Engineer: The target is a DinB-like domain-containing protein from Actinomycetes: MTDTIVPDGPVPGGPVPGGPAPGSPVPDGIVPDGKDWTWVLDEACPECGLDTRGVAPAEVGDRVRAALPGYRAALAAPGAARRPDPATWSALEYGCHVRDVFRIFDERLALMLRAEDPEFANWDQDVTAREDRYDLQDPAVVAAELVDAGERIAASWDAVRPDQWDRPARRGDGSVFTVATLSRYFLHDVEHHLHDLGVAPR

The starting design is an 83-residue minibinder: QREPLTESEEELAQALIAGTGDEEHAREIVYVLRTFQEEGEELAAMFFLMMVQHVYGIPDETMEVIRRAAAVRRDEVIAAVRQ

Structure prediction before any mutation:
């Protein structure tokens, strides 16, 4: 399984099993928008074990809330800003990434609920991590921002009405989502990084 | 300025010093636990201690002592809130 650039969209920003960790140098000159993690909708993740096919979209808000204590703990831990090795993000970098996943997907969800078959841009998470200097942010501030953004998007998922789950959208790379598949795709990113940080249940 | 460690927090610090071998970091860990406990964040406190155990390679039996000491502090916070 070849590691590719992680897509901007609802694709999780975490490492692909057997591939380079987030925060590793991205050696190619290809715009990072080219990575495609949508396969997590069709098979269990071999690294974290999550099978998104078993996730009811209506439970996604509660699962986000359940993830927040692990992220709080990771950002409070000694050495949160230190990478464990050059190829592996620190807890701080993962925390910044997940905070931004919450913010971006909350915007995408809002767009899908108010517009007919909208298109949203790819998001290059590796460029964002470097340009926003995730490595230099304050872990305590990031924890507060992550929790606030997480509570907001959890409420947004709760508010999705039964007739809205099939509303479609397109990502700039041609990927097609519904609100339901976006919710499961998004959840994989959130829970996958708990495993990366060693704070996933079991 | 943070309030000094309470008696129960000092007992927790001693258990953490024994487990980590690092007095300065052990005392900072107690202050982090204080925050989670005062906020009622029991799951965050649990995950945090799991990460501390992993980072320092603390044996299970030593970790049990640490968890029991943390529970004494938690019980004090709960009692204080209820008056």

How does it sit?

Analyst: The structures and binding outcomes here are all computed, with no experiment behind them. The binder's second and third helices cover a mostly nonpolar target patch, running from Pro69 to Pro78 and including Val199. Binder Phe36, Phe47, Phe48 and Met51 supply much of the packing, while Glu39 and Glu41 form salt bridges with target Arg72.

Engineer: With that as the template, what does A44L do? Binder Ala44, in helix 3, rests on target Pro69.

Analyst: Predicted affinity falls sharply. Leucine reaches target Pro69, Arg72 and Ala73, but the binder shifts and its Glu39 loses the salt bridge. A bulky, branched hydrocarbon probably fits poorly here.

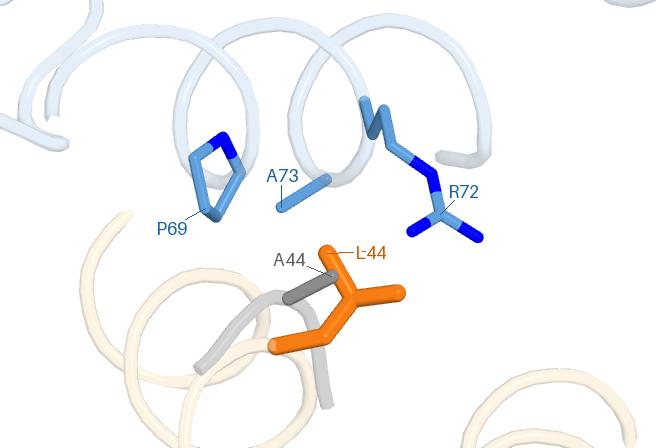
A44L beside target Pro69, Arg72 and Ala73, with the old side chain gray, the new one orange and target residues blue. Each close-up shows one of several predicted models, with close polar atoms joined by dashes; the discussion ignores those that don't recur across predictions.

Engineer: What about F36Q/F47Q? Binder Phe36 touches target Arg72 and Ala76, and Phe47 covers target Gly70, Val199 and Ala200.

Analyst: This design is predicted to bind far worse, and no reliable placement emerges. Polar amides presumably cannot replace the rings on this nonpolar surface, though the two effects cannot be separated.

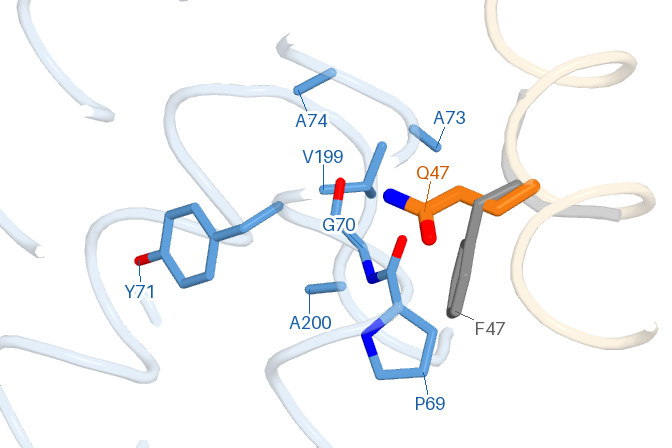
F47Q laid onto the template's pose, near target Gly70, Val199 and Ala200.

Engineer: Binder Met51, in helix 3, lies against target Ala74, Ala77 and Val199. How does M51Y fare?

Analyst: Predicted affinity rises, and this becomes the template. Tyrosine keeps those contacts and adds target Leu197, so the ring may fill the site more fully. Binder His25 and Glu28 also meet target Pro78.

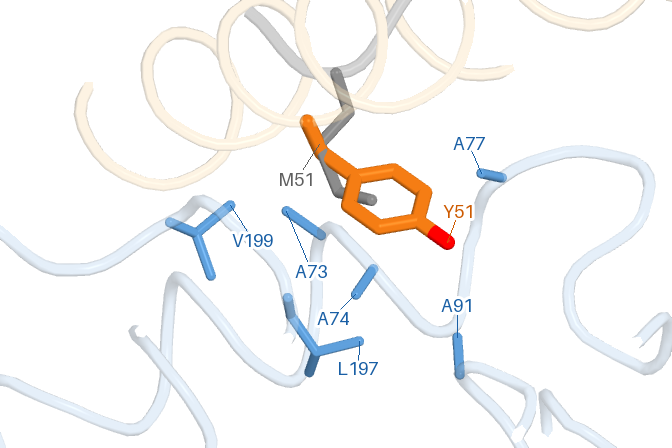
M51Y among target Ala74, Ala77, Leu197 and Val199.

Engineer: A44Q/Y51H replaces that tyrosine along with binder Ala44, which now only grazes target Pro69, Arg72 and Ala73. What happens?

Analyst: It is predicted to bind better, so both substitutions enter the template. Gln44 hydrogen-bonds to target Arg72 and the Pro69 backbone. His51 retains most of the packing and hydrogen-bonds to the backbone of target Leu197, while binder His54 bonds to that of target Asp196. Either substitution could be responsible.

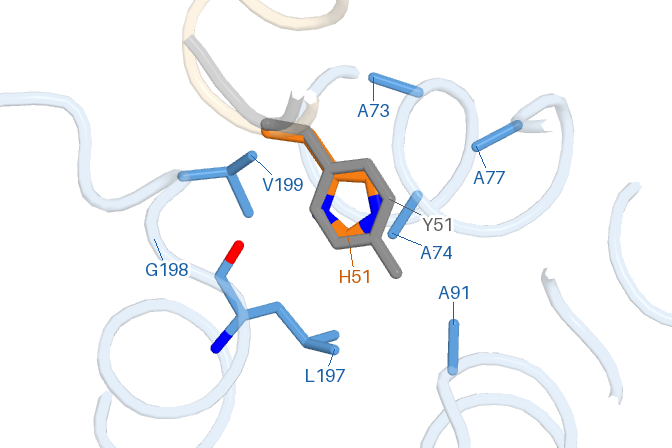
Y51H near target Ala74, Leu197 and Val199.

Engineer: Q44A takes away the glutamine that bonds to target Pro69 and Arg72. What is the effect?

Analyst: Predicted affinity holds about level, and the template keeps Gln44. Alanine hardly reaches the target, so the glutamine's hydrogen bonds seem to add little overall. That points to His51 as the source of the previous gain.

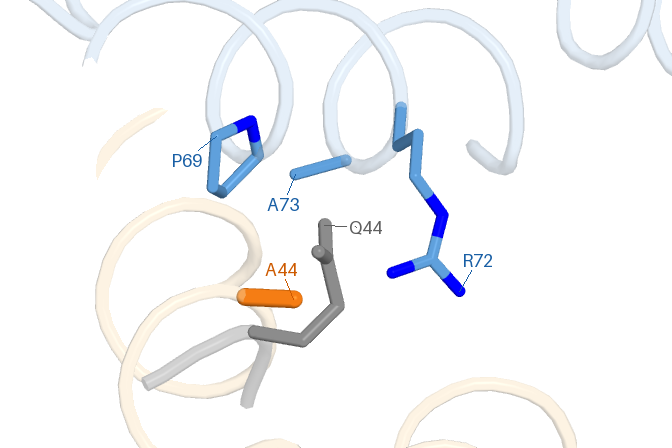
Q44A beside target Pro69, Arg72 and Ala73.

Engineer: And E41W/F47W? Binder Glu41 pairs with target Arg72 from a loop, and Phe47 now touches target Pro69, Gly70, Val199 and Pro201.

Analyst: There is a large fall in predicted affinity, and the binder's position becomes uncertain. Tryptophan cannot form the salt bridge at 41 and may be too large at 47. Either could contribute.

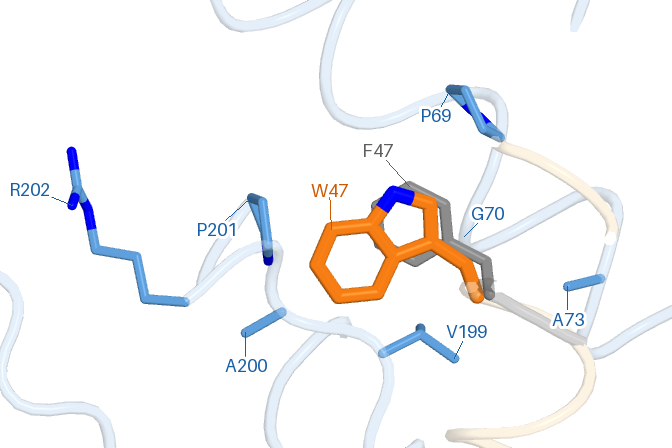
F47W laid onto the template's pose, near target Pro69, Gly70, Val199 and Pro201.

Engineer: Q44I/F47W changes the same phenylalanine, along with the glutamine at target Pro69 and Arg72. How does it compare?

Analyst: It is predicted to bind worse than the template. Ile44 touches target Pro69, Arg72 and Ala73 without hydrogen bonding. Trp47 keeps target Pro69 and Gly70 but loses Val199 and Pro201. Phenylalanine may bridge the target's helix and loop better, although the branched isoleucine could share the blame.

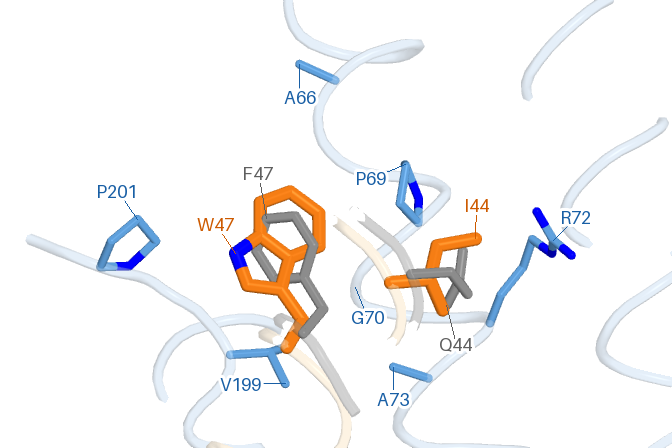
Q44I/F47W near target Pro69, Gly70, Arg72 and Val199.

Engineer: Binder His54 bonds to the backbone of target Asp196 and touches Leu197 and Gly198, while binder Arg82 just brushes target Arg202. What does H54Y/R82Q do?

Analyst: Predicted binding is essentially unchanged, so the template stays. Tyr54 preserves the hydrogen bond and packing, and Gln82 makes no lasting contact. Either ring seems able to serve at 54.

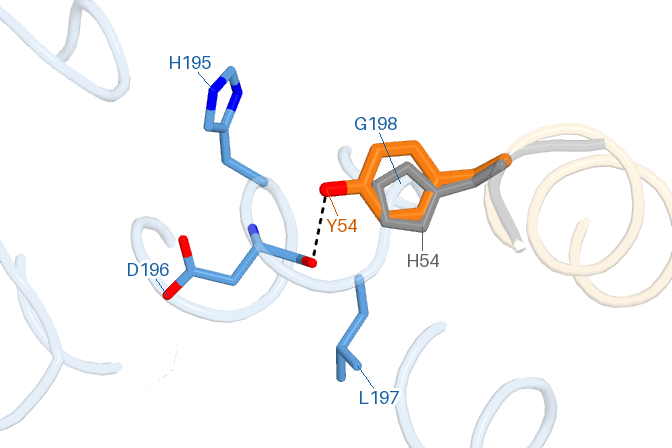
H54Y beside target Asp196, Leu197 and Gly198.

Engineer: What about Q44A/H54R, replacing that histidine and the glutamine facing target Pro69 and Arg72?

Analyst: Predicted affinity falls steeply. Arg54 bonds to the backbone of target Asp196 and Leu197, but binder Met50 and His51 lose their packing against target Val199 and Leu197, respectively. Since Q44A alone is neutral, arginine is the likelier cause, perhaps by unsettling its neighbors.

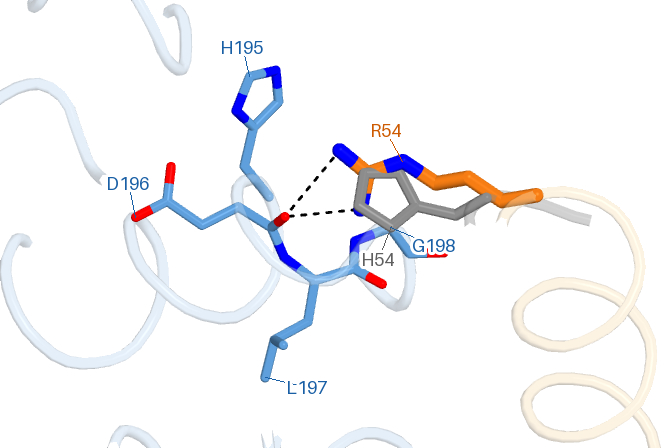
H54R beside target Asp196, Leu197 and Gly198.

Engineer: Binder Met50 leans on target Val199, and Ala71, in the binder's fourth helix, has no consistent target contact. How does M50R/A71L do?

Analyst: The prediction is much worse binding. Arg50 trades that packing for a backbone hydrogen bond to target Ala200, and binder Phe47, Phe48 and His51 all lose some contact. A charge may disrupt this nonpolar cluster, though Leu71, still off the interface, could affect the binder's fold.

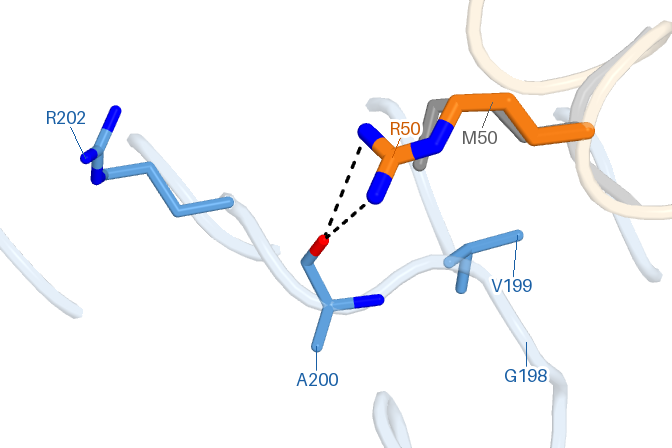
M50R near target Val199 and Ala200.

Engineer: In helix 2, binder Val32 only skims target Ala76. What comes of V32W?

Analyst: Predicted affinity falls a long way. Tryptophan lies against target Ala76 and bonds to its backbone, while binder Phe36 loses its contact there. The large ring may be displacing a useful neighbor.

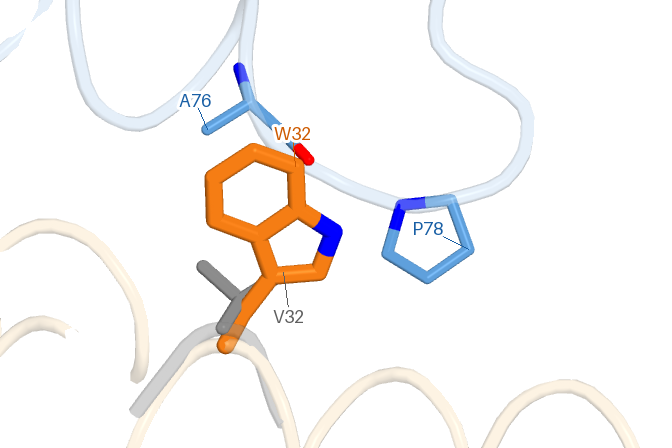
V32W beside target Ala76 and Pro78.

Engineer: Binder Glu28 and Ile29 both touch target Pro78. And with E28D/I29L?

Analyst: The design is predicted to bind far worse. Both new residues still reach that proline, but the binder moves, and its Gln44 loses the bond to target Pro69 while Phe48 leaves target Ala76. Side-chain shape here may set how the helices sit, though neither substitution is isolated.

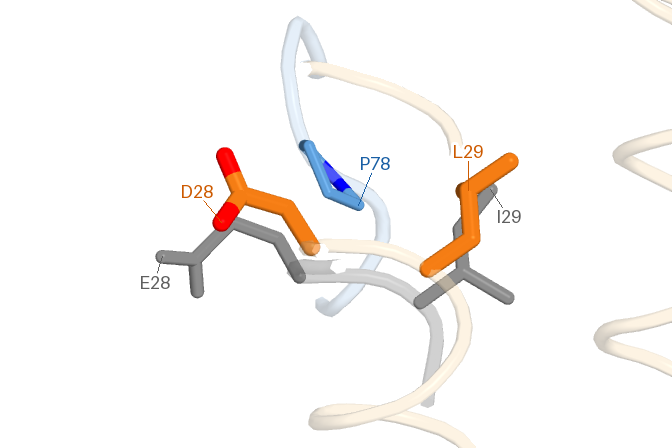
E28D/I29L beside target Pro78.

Engineer: E28D/M50L alters the binder's contacts with target Pro78 and Val199. What is the result?

Analyst: Again predicted affinity falls heavily. With no dependable pose, contacts cannot explain why. Both replacements keep their chemical class but shorten their reach, which might matter.

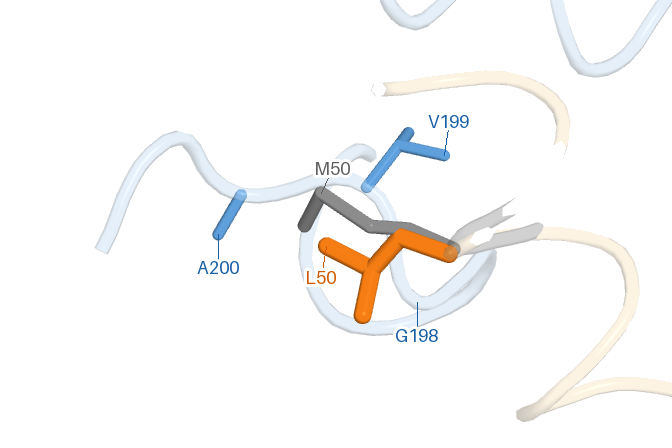
M50L laid onto the template's pose, near target Gly198, Val199 and Ala200.

Engineer: Binder His25 touches target Pro78, and His51 nestles among target Ala74, Leu197 and Val199. What does H25N/H51S do?

Analyst: It is predicted to bind much worse. Asn25 still meets the proline, whereas Ser51 makes only glancing contact and loses the backbone hydrogen bond. Serine is probably too short, although the change at 25 may contribute.

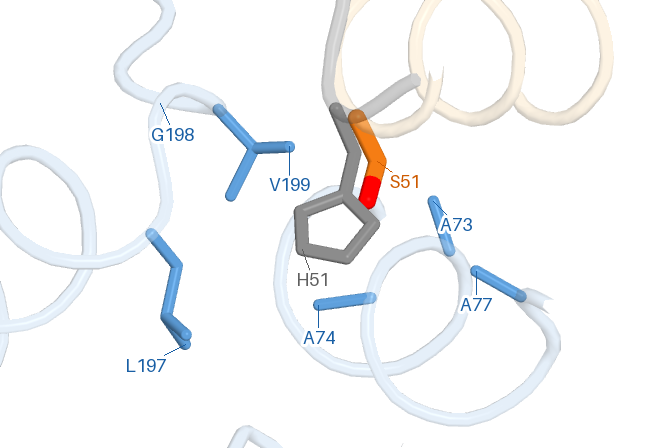
H51S among target Ala74, Ala77, Leu197 and Val199.

Engineer: And H51E alone, replacing the histidine that bonds to target Leu197?

Analyst: Predicted affinity falls sharply, leaving no trustworthy placement. Glutamate would put a charge in a largely nonpolar site and cannot normally donate a hydrogen bond to a backbone carbonyl, which plausibly explains the loss.

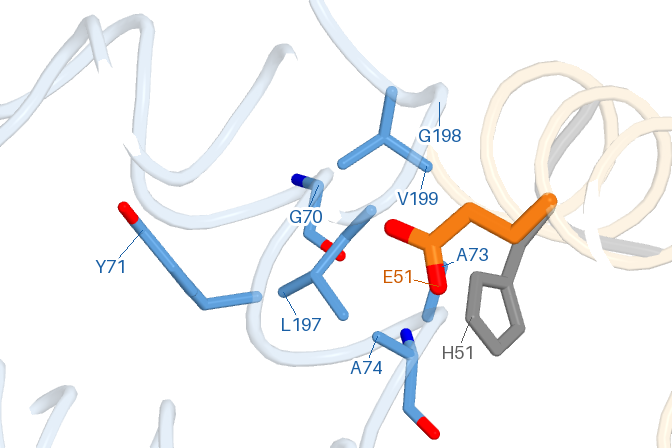
H51E laid onto the template's pose, near target Ala74, Leu197 and Val199.

Engineer: Binder Leu43 rests on target Pro69, and Gln44 bonds to target Pro69 and Arg72. How does L43E/Q44E fare?

Analyst: Predicted affinity rises, making this the template. Both glutamates lie against target Pro69, and Glu44 joins binder Glu41 in salt-bridging target Arg72. Added negative charge near that arginine probably helps, but the credit belongs to the pair.

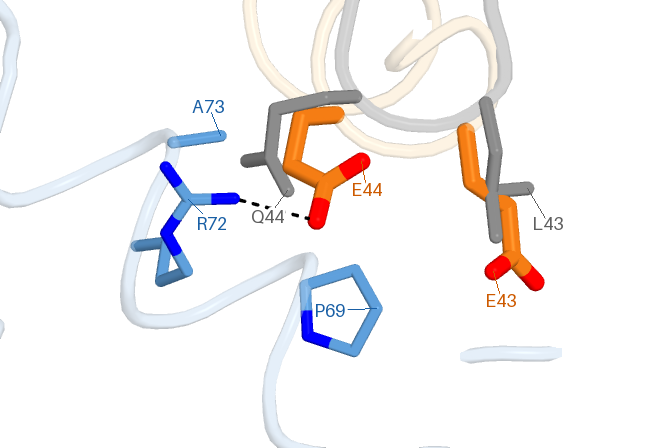
L43E/Q44E beside target Pro69, Arg72 and Ala73.

Engineer: Which design is best overall?

Analyst: That one, which carries L43E/A44E/M51H relative to the start. It is predicted to bind far better than the starting design, with a confidently modelled interface. Its sequence is: QREPLTESEEELAQALIAGTGDEEHAREIVYVLRTFQEEGEEEEAMFFLMHVQHVYGIPDETMEVIRRAAAVRRDEVIAAVRQ

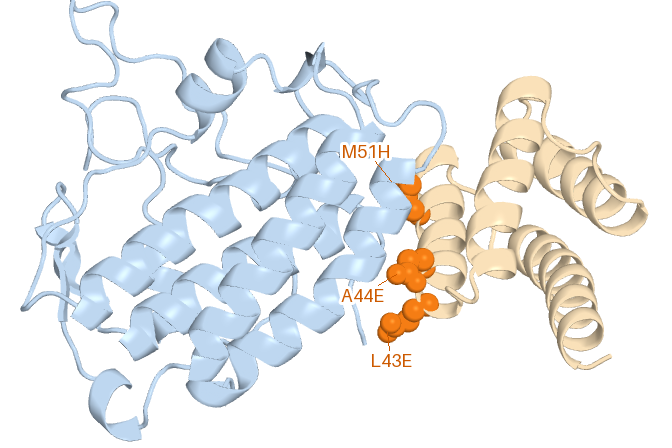
The final complex, with the target pale blue, the binder pale orange and the side chains that differ from the start as orange spheres.

Engineer: So what does this target want from a binder?

Analyst: The predictions favor nonpolar packing over the target's small residues. Binder Phe36 and Phe48 cover target Ala73, Ala76 and Ala77, Phe47 spans target Pro69 and Val199, and Met50 also meets that valine. Binder His25, Glu28 and Ile29 surround target Pro78, with a modest side chain such as valine at 32.

At binder position 51 they favor a ring, with histidine the best of those tried, packing while it bonds to the backbone of target Leu197. Histidine or tyrosine at 54 can bond to the backbone of target Asp196. Around target Pro69 and Arg72, they favor binder glutamates at 41, 43 and 44.

They disfavor leucine at 44, tryptophan at 32, glutamate at 51 and probably arginine at 54. With less certainty, because the substitutions come in pairs, they also argue against shrinking 51 or replacing Phe47, Met50 or the residues around target Pro78. A new hydrogen bond seems a poor trade when it costs neighboring residues their packing.